# Redesigning a Minibinder for Glutaredoxin, One Mutation at a Time

Our target was glutaredoxin, from Pseudomonadota, and our binder was a 94-residue minibinder. The structures and the outcomes alike were computed; nobody measured an affinity.

Target sequence, glutaredoxin: MAKTTIYTTRFCPYCLAAKALLRKKGVDFEEIDVSGDPEGRARMTQKAGGRHTVPQIFIAGTHVGGFDDLSAMDRAGKLDRLLTSEAGATP

Starting binder sequence: SAFEIFVIMVILHLRWNLEEVRWLRRRGLREEARRARRDARRDARRFRRMFRGAEEASEREKRRARRLLRRLMRELRAEGGEDEADEDDDDFDD

Here is the predicted structure of the unmutated complex.
């Protein structure tokens, strides 16, 4: 089972959109809320290749990026393949 | 209104970004703070465009949203290093 992790803050509209897209795909994901947690946000940034914005999404250890990146991957058909490959399909 | 709630959400979201910039600066993490500020400003500019294009909002509501964003952008500018100051000029009053 592929692990999907999304880093968020409270009130983040793109975070809500990203979660909605993942839910539409039937993905079970772990949400890490970094609101009021600057050390946690710093850990996110290190894993995200220096990107400081939320959301940041990781699927099976691969850094997908933020909502724009997730949405683009979905439009290109690559998200479904990532979710159904060695890392991610749910029955 | 739904637009006003959305604006409040966006402002609170952007304030978390500002707090990150401030925290990084207090820690002396200058390069990280610079990147965080640049990312935060880009994010704020995208929401400003979204507010301008919101068909469900009155012009009065849009002006209030722009004022709130401009105030936040001034705070982000105050956290800025030399090499990012010029990018703020295009965001004023737009």
């Amino acid at each position: 089972m592929a692990k999907t992790t999304i880093y968020t803050t409270r009130f983040c509209p793109y975070c809500l959109a990203a979660k909605a897209l993942l839910r539409k795909k039937g993905v079970d994901f772990e949400e890490i809320d970094v609101s009021g947690d600057p050390e946690g946000r710093a850990r996110m940034t290190q894993k995200a290749g220096g990107r400081h914005t939320v959301p940041q999404i990781f699927i099976a250890g691969t850094h997908v990026g933020g909502f724009d990146d997730l949405s683009a991957m979905d439009r290109a058909g690559k998200l479904d393949r990532l979710l159904t490959s060695e890392a991610g399909a749910t029955p | 209104s739904a637009f006003e709630i959305f604006v409040i959400m966006v402002i609170l979201h952007l304030r978390w970004n500002l707090e990150e910039v401030r925290w990084l600066r207090r820690r002396g993490l200058r390069e990280e703070a610079r990147r965080a500020r640049r990312d935060a400003r880009r994010d704020a500019r995208r929401f400003r465009r979204m507010f301008r294009g919101a068909e469900e909002a009155s012009e009065r509501e849009k002006r209030r949203a722009r004022r709130l964003l401009r105030r936040l952008m001034r705070e982000l500018r105050a956290e800025g290093g030399e090499d990012e100051a010029d990018e703020d000029d295009d965001d004023f009053d737009d």

## The site and the starting interface

Glutaredoxins are small redox enzymes with an active site built around a Cys-Pro-Tyr-Cys motif, here Cys12 to Cys15 of the target. The site took in that motif, nearby Phe11 and Leu16, a stretch from Val34 to Thr45, and the loop around His52. It offered greasy and aromatic surface, a positive charge at Arg41, and exposed backbone.

The binder met it with two helices. On helix 1, Phe6, Met9, Leu12 and His13 covered the target's Phe11 to Leu16 region. Further along, Trp16 lay against Thr9, Ser35 and Gly36, Asn17 and Glu20 engaged Arg41, and Trp23 covered Pro38 and Glu39. Helix 2 added Ala36 and Asp39 near His52, and Arg46 and Phe47 near Tyr14. That was our first baseline, and each mutation was judged against the best design so far.

## Round 1: Asp43Asn

Asp43 sat on helix 2 of the binder, and in the baseline it had no lasting contact with the target. The mutation kept the size and removed the negative charge.

Seemingly, the Asp43Asn variant's predicted affinity for the target was far lower than the baseline's. The model could not place the new complex with confidence, so there were no new contacts to read. The old contacts don't explain the drop either. The baseline stayed.

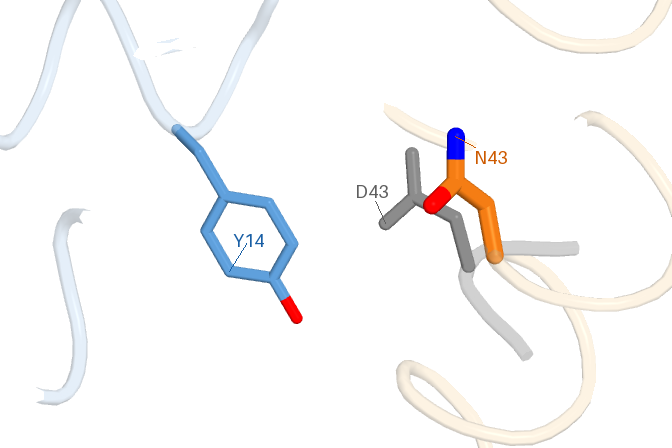
Asp43Asn in close-up, with the old side chain in gray, the new one in orange and the target's Tyr14 in blue. In every panel, a dashed line is a polar contact in that particular model; the text goes by what most predictions agree on, which may be fewer bonds.

## Round 2: Asp39Ala

Asp39, also on helix 2, hydrogen-bonded to the backbone of the target's His52 and rested against Thr53. Alanine cut the side chain back to a methyl group.

Assuming the binder acquired Asp39Ala, the complex was predicted to be far less stable. No trustworthy docking came back. A likely reason is that alanine cannot make the side-chain hydrogen bond that aspartate made. The baseline was unchanged.

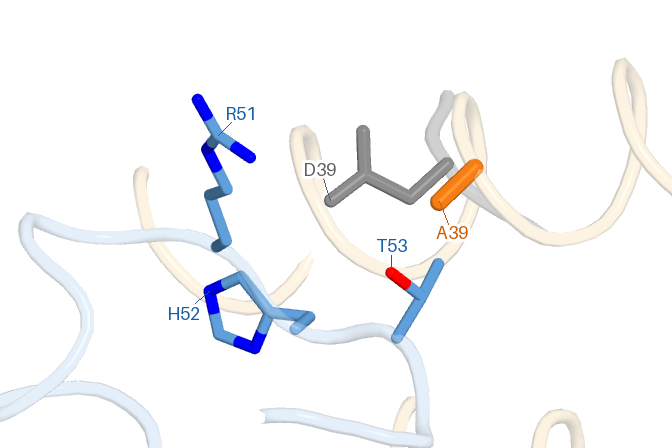
Asp39Ala laid onto the earlier design's pose, with the target's Arg51, His52 and Thr53.

## Round 3: Asn17Gln

Asn17, on helix 1, hydrogen-bonded to the target's Arg41. Glutamine carries the same amide on a side chain one carbon longer.

The Asn17Gln form of the binder was predicted to grip the target far less tightly. Again the model settled on no clear arrangement. Since the chemistry was the same, the extra length may have been the trouble, though without a reliable pose that is only a guess. We kept the baseline.

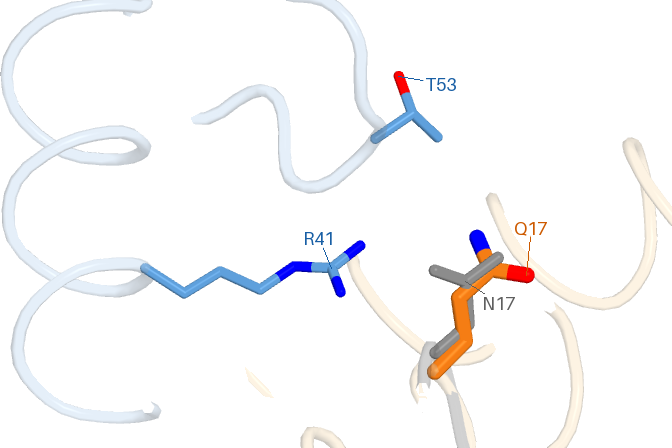
Asn17Gln laid onto the earlier design's pose, with the target's Arg41 and Thr53.

## Round 4: Ala36Leu

Ala36, on helix 2, was a small residue resting against the target's His52. Leucine is greasy too, but much bulkier.

What Ala36Leu did, basically, was reduce predicted binding by a large margin. The variant's position on the target was left uncertain. Perhaps the larger side chain did not fit where alanine had sat. The baseline carried on as before.

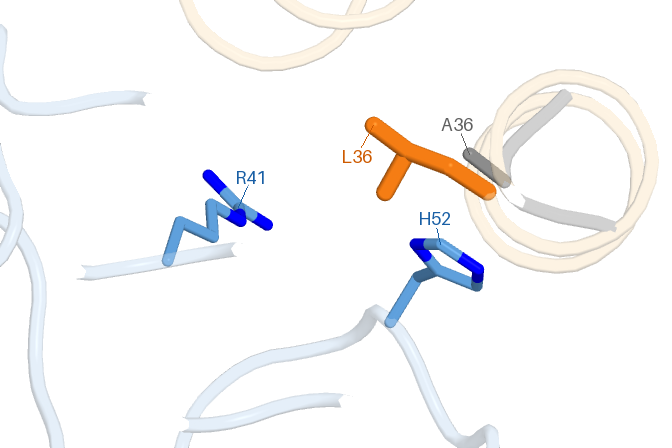
Ala36Leu laid onto the earlier design's pose, with the target's Arg41 and His52.

## Round 5: Arg27Glu

Arg27 lay towards the far end of helix 1 and made no steady contact with the target. The mutation reversed its charge, from positive to negative.

The model said Arg27Glu would greatly weaken the interface with the target. It gave no dependable placement of the complex. The target's Glu39 is in the neighborhood, so a second negative charge may have been unwelcome, but no direct contact confirms it. The baseline held.

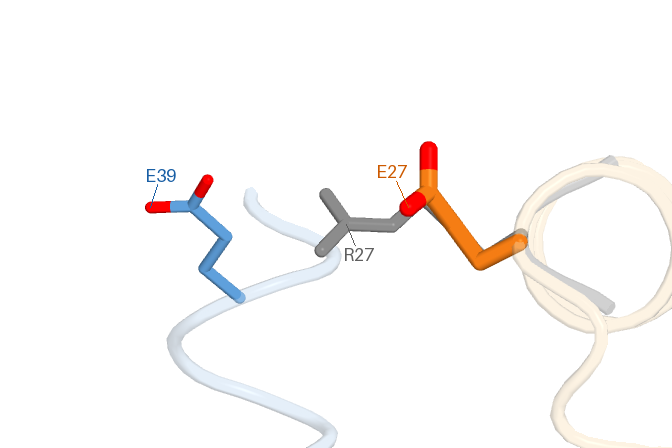
Arg27Glu laid onto the earlier design's pose, with the target's Glu39.

## Round 6: Arg46Glu

Arg46, on helix 2, lay against the target's Tyr14 and formed a salt bridge with Asp68. Glutamate put a negative charge there instead.

If Arg46Glu went ahead, the baseline was predicted to be by far the better binder of the target. The modelled complex had no well-defined pose. In this baseline, the likely reason is charge: glutamate cannot form a salt bridge with an aspartate, and would tend to repel it. The design stayed as it was.

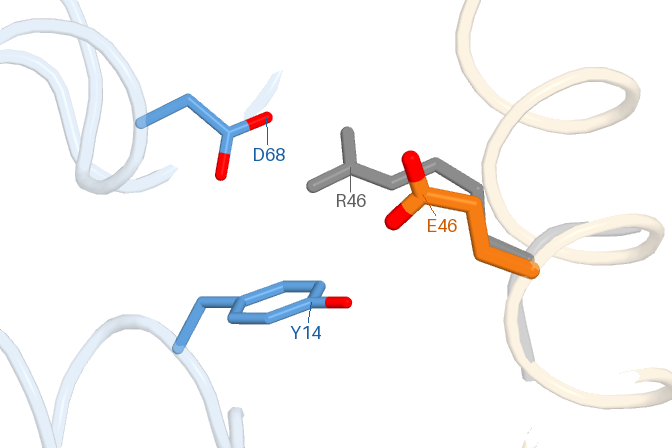
Arg46Glu laid onto the earlier design's pose, with the target's Tyr14 and Asp68.

## Round 7: Glu20Thr

Glu20 sat mid-helix on helix 1. It formed a salt bridge with the target's Arg41, hydrogen-bonded to His52, and lay against both. Threonine is shorter and uncharged.

Seemingly, the Glu20Thr variant's predicted affinity for the target was far lower than the baseline's. The model was unsure where this variant would sit. Threonine probably offered too little, having neither a charge for Arg41 nor much surface to cover its surroundings. We stayed with the baseline.

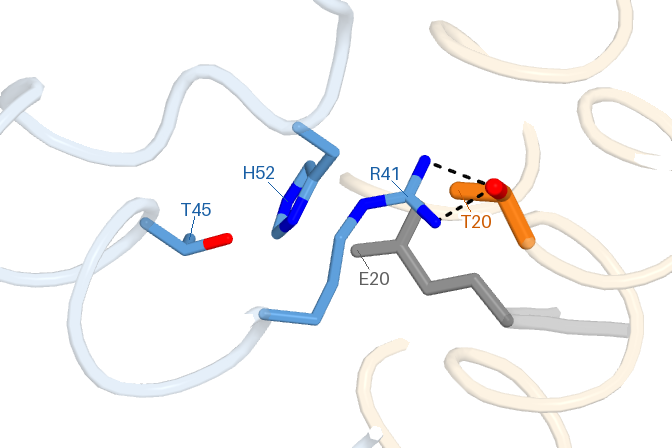
Glu20Thr in close-up, with the target's Arg41, Thr45 and His52.

## Round 8: Arg35Ala

Arg35, near the start of helix 2, only grazed the target's Gly50 and His52. Alanine removed the charge and most of the side chain.

Assuming the binder acquired Arg35Ala, the complex was predicted to be about as stable as before. The new alanine had just a light touch on His52. The arginine had been doing little at the interface, so there was probably little to lose. The baseline did not change.

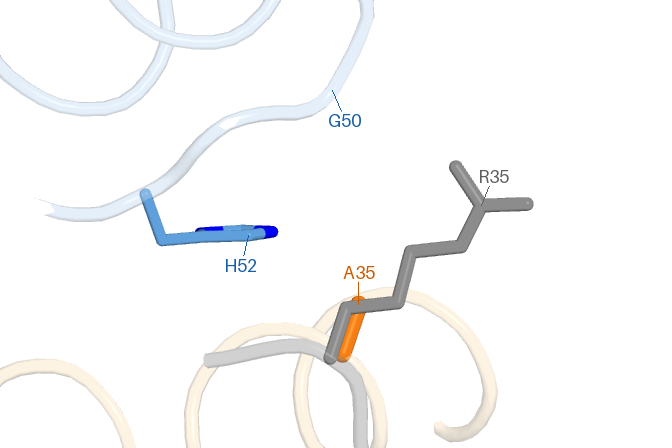
Arg35Ala in close-up, with the target's Gly50 and His52.

## Round 9: Glu20Asp

Back to Glu20, with its salt bridge to the target's Arg41 and its hydrogen bond to His52. Aspartate kept the negative charge on a side chain one carbon shorter.

The Glu20Asp form of the binder was predicted to grip the target about as tightly. Asp20 kept the salt bridge, the hydrogen bond and the packing against Arg41, losing only the packing against His52. Keeping the charge probably preserved most of what glutamate had done. The baseline remained.

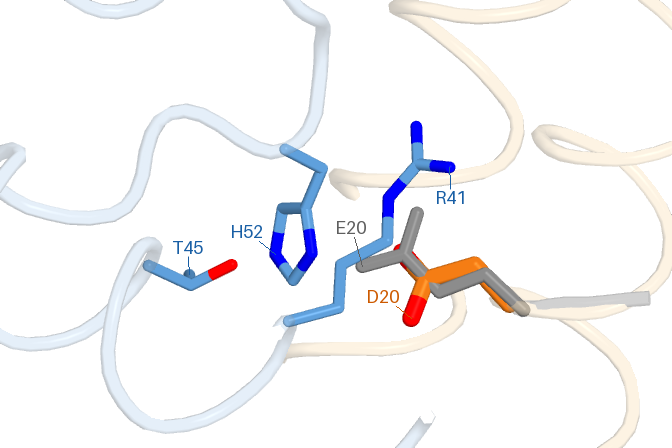
Glu20Asp in close-up, with the target's Arg41, Thr45 and His52.

## Round 10: Glu20Trp

The same position once more, and the same starting contacts with Arg41 and His52. This time the charged side chain gave way to a large aromatic one.

What Glu20Trp did, basically, was boost predicted binding. Trp20 spread over the target's Pro38, Arg41, Ala42 and His52. Nearby, Trp16 gained packing and a side-chain hydrogen bond to the backbone of Val34, and its own backbone hydrogen-bonded to Arg41. There were losses too: Trp23 left Glu39, Ala36 left His52, and Asp39 lost its hydrogen bond to the backbone of His52. The broad aromatic surface probably more than made up for the lost charge. This design became the new baseline.

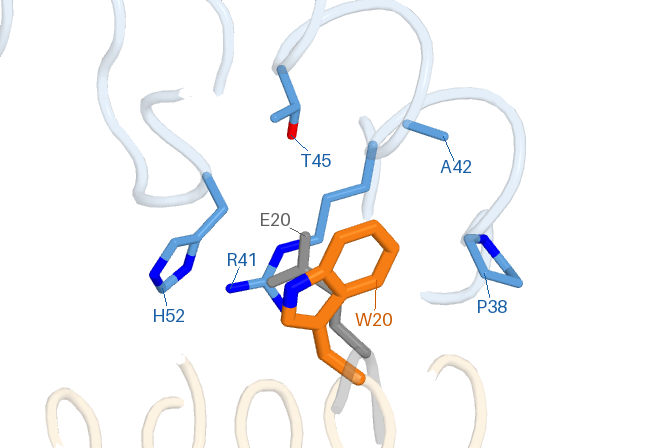
Glu20Trp in close-up, with the target's Pro38, Arg41, Ala42, Thr45 and His52.

## Round 11: Leu29Glu

Leu29 sat in the loop between the helices and had no steady contact with the target. Glutamate swapped a greasy side chain for a charged one.

The model said Leu29Glu would leave the interface with the target more or less intact. Glu29 made no lasting contact either. Elsewhere, the binder's Met9 lost its packing against Leu16. With the loop position away from the target, its chemistry probably mattered little to binding. The baseline, with Trp20, stayed.

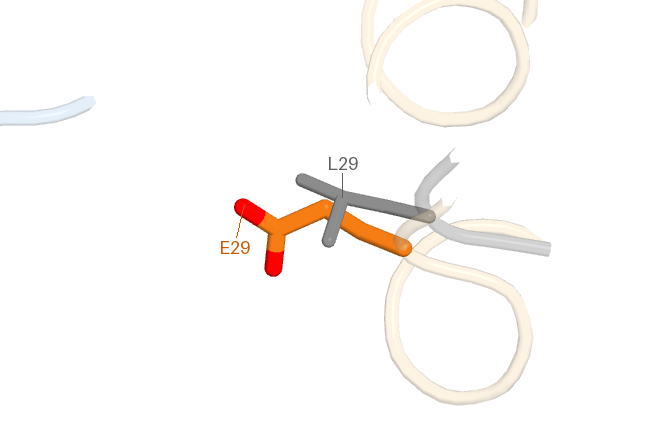
Leu29Glu in close-up, with no target residue near enough to be drawn.

## Round 12: Trp16Glu

In the current baseline, Trp16 on helix 1 lay against the target's Thr9, Val34, Arg41 and Val54. Its side chain hydrogen-bonded to the backbone of Val34, and its backbone to Arg41. Glutamate replaced that large aromatic with a smaller, negatively charged side chain.

If Trp16Glu went ahead, the baseline was predicted to be outperformed as a binder of the target. Glu16 lay against Thr9 and Ser35, and its side chain hydrogen-bonded to the backbone of Gly36. Arg46 lost a hydrogen bond to Tyr14. The new contacts were fewer, so they don't fully explain the gain; perhaps a polar side chain simply suits this stretch of exposed backbone better. The design with Glu16 and Trp20 became the baseline.

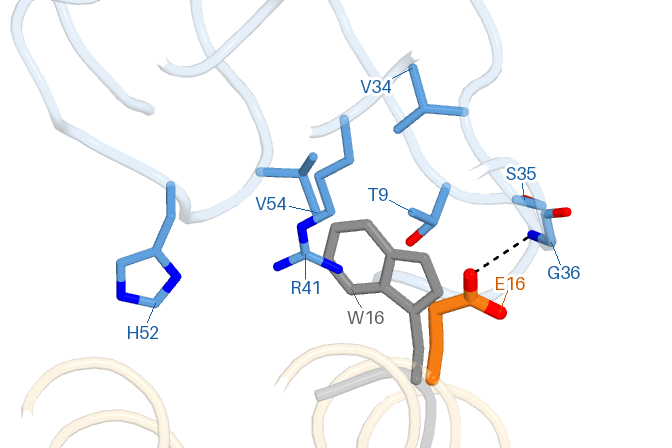
Trp16Glu in close-up, with the target's Thr9, Val34, Ser35, Gly36, Arg41, His52 and Val54.

## Round 13: Asp39Leu

Asp39 came up again, but in this baseline it had only a glancing contact with the target's His52 and Thr53. Leucine brought a greasy side chain in place of a charged one.

Seemingly, the Asp39Leu variant's predicted affinity for the target was about the same as the baseline's. Leu39 lay against His52. With the old hydrogen bond already gone, there was probably less for the mutation to disturb. The baseline was kept.

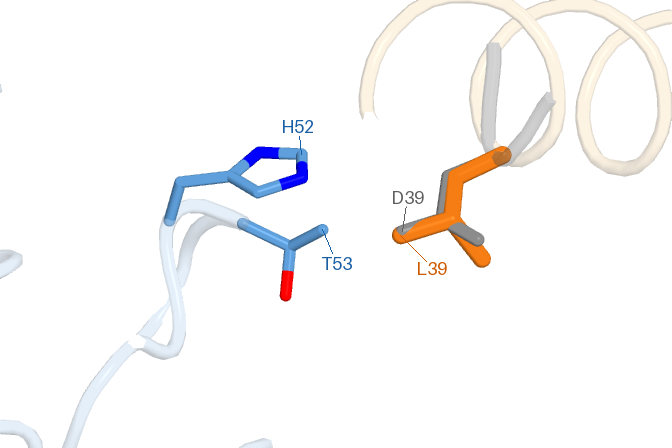
Asp39Leu in close-up, with the target's His52 and Thr53.

## Round 14: Leu12Ile

Leu12, on helix 1, packed against the target's Phe11. Isoleucine is the same size and just as greasy, but branches closer to the backbone.

Assuming the binder acquired Leu12Ile, the complex was predicted to be about as stable as before. Ile12 still packed against Phe11. Arg46 gained a hydrogen bond to Tyr14, while His13 lost its packing against Phe11. One greasy side chain probably served as well as the other. We carried on from the same baseline.

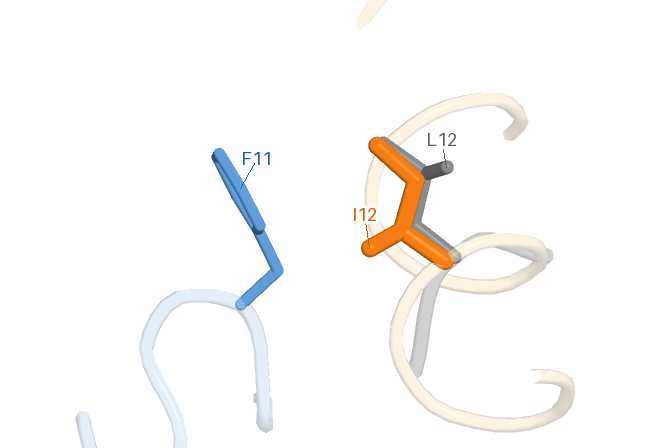
Leu12Ile in close-up, with the target's Phe11.

## Round 15: Glu16Asn

Glu16 lay against the target's Thr9 and Ser35 and hydrogen-bonded to the backbone of Gly36. Asparagine is polar too, but shorter and uncharged.

The Glu16Asn form of the binder was predicted to grip the target less tightly. Asn16 hydrogen-bonded to the backbone of Arg10 instead, and Trp23 lost its packing against Ala42. The shorter side chain probably could not replace all that glutamate had done here. Glu16 stayed in the baseline.

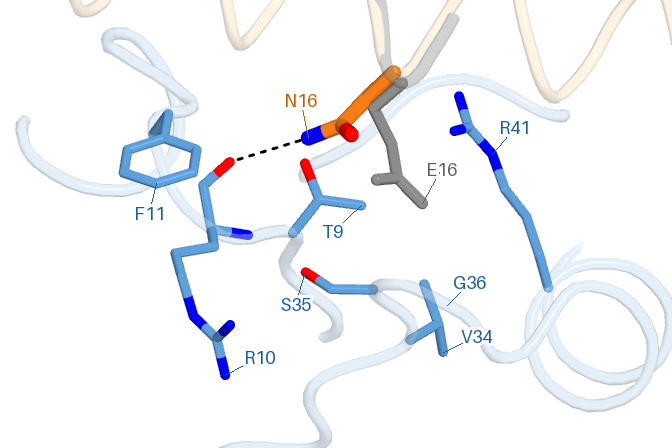
Glu16Asn in close-up, with the target's Thr9, Arg10, Phe11, Val34, Ser35, Gly36 and Arg41.

## Round 16: Phe6Gln

Phe6, near the start of helix 1, packed against the target's Pro13. Glutamine replaced the aromatic ring with a polar amide.

What Phe6Gln did, basically, was leave predicted binding about as it was. Gln6 had no steady contact with the target. The packing against Pro13 was evidently not essential in the model, perhaps because other greasy residues cover the same area. The baseline stood.

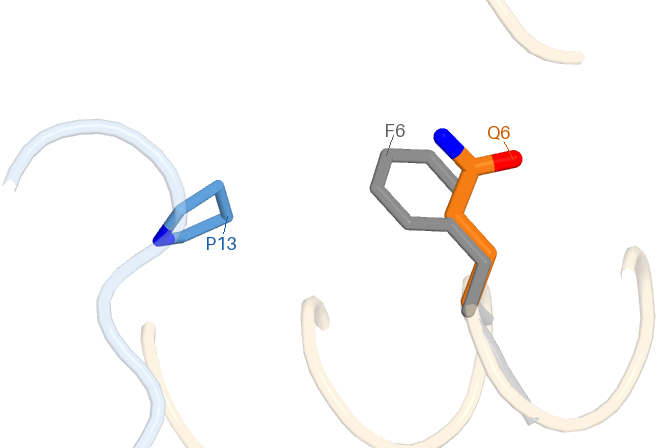
Phe6Gln in close-up, with the target's Pro13.

## Round 17: Arg46Glu, on the newer baseline

This was the charge reversal from round 6, tried on a different design. Here Arg46 had just a slight contact with the target's Tyr14, and its salt bridge with Asp68 was no longer there.

The model said Arg46Glu would leave the interface with the target roughly intact. Glu46 hydrogen-bonded to Tyr14. With no salt bridge to lose, reversing the charge probably cost less than before. The baseline was unchanged.

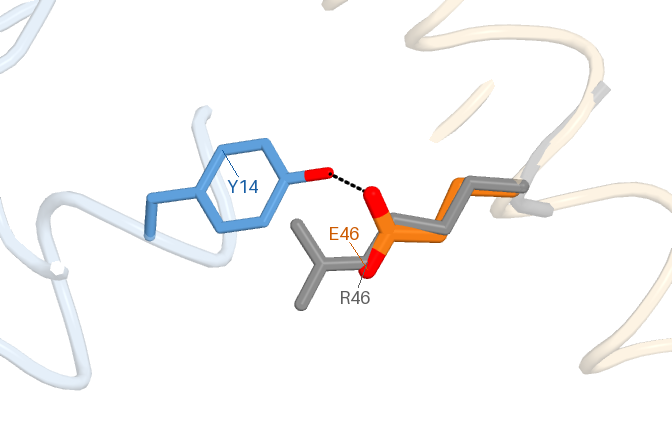
Arg46Glu in close-up on the newer baseline, with the target's Tyr14.

## Round 18: Phe6Leu

Phe6 still packed against the target's Pro13. Leucine kept the position greasy but gave up the aromatic ring.

If Phe6Leu went ahead, the baseline was predicted to be roughly matched as a binder of the target. Leu6 made no lasting contact. As with glutamine, losing the touch on Pro13 carried little predicted cost. The baseline kept Phe6.

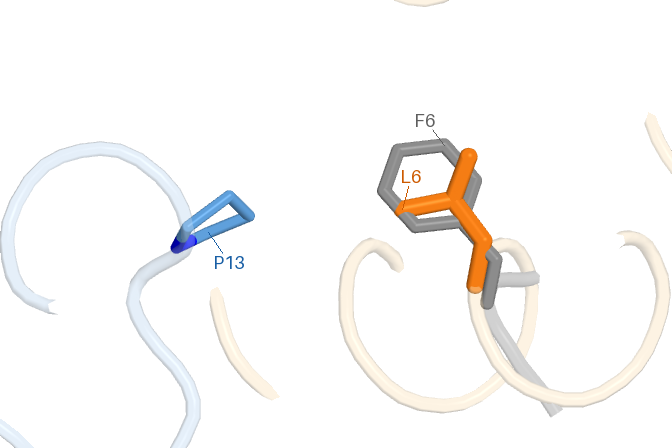
Phe6Leu in close-up, with the target's Pro13.

## Where the design ended up

The best design carried two mutations, Glu20Trp and Trp16Glu, and was predicted to be a far better binder than the start.

Final binder sequence: SAFEIFVIMVILHLRENLEWVRWLRRRGLREEARRARRDARRDARRFRRMFRGAEEASEREKRRARRLLRRLMRELRAEGGEDEADEDDDDFDD

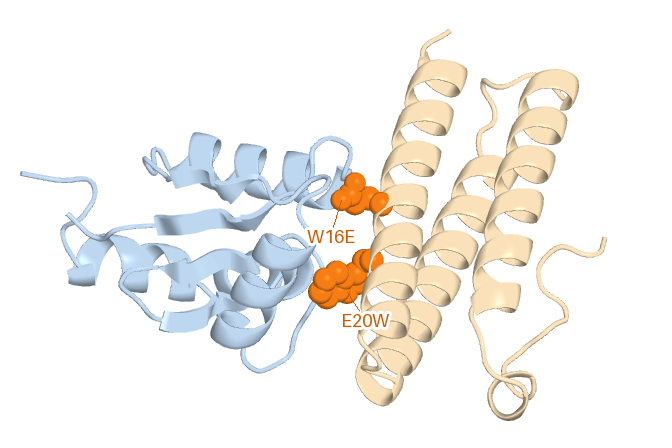
The whole final complex, with the target in pale blue, the binder in pale orange, and the side chains that differ from the start as orange spheres.

## What this target wants from a binder

Helix 1 carries most of the predicted interface. At position 20, the predictions favor a broad aromatic side chain that can cover the target's Pro38, Arg41, Ala42 and His52. An acidic residue there was a serviceable second choice, and threonine a poor one. At position 16, with Trp20 in place, they favor glutamate, close to Thr9, Ser35 and the backbone of Gly36; tryptophan and asparagine both ranked lower.

Towards the target's Phe11 to Leu16, the helix wants greasy contact. Leucine and isoleucine did equally well at position 12, and position 6 tolerated even glutamine. Met9, His13, Trp23 and Phe47 also line the final interface, but they were never varied, so their importance is untested.

Some cautions apply to the original design only. There, the predictions favored keeping Asn17 beside Arg41, a small alanine at position 36 beside His52, Asp43 near Tyr14, and Arg27 rather than a negative charge. None of these was retested after the two improvements. That matters, because Arg46Glu was predicted to be very damaging at first and nearly neutral later. Position 39 may be similar, though alanine was tried early and leucine late, so the comparison is less clean. The predictions therefore favor settling positions 16 and 20 first, then testing the rest again.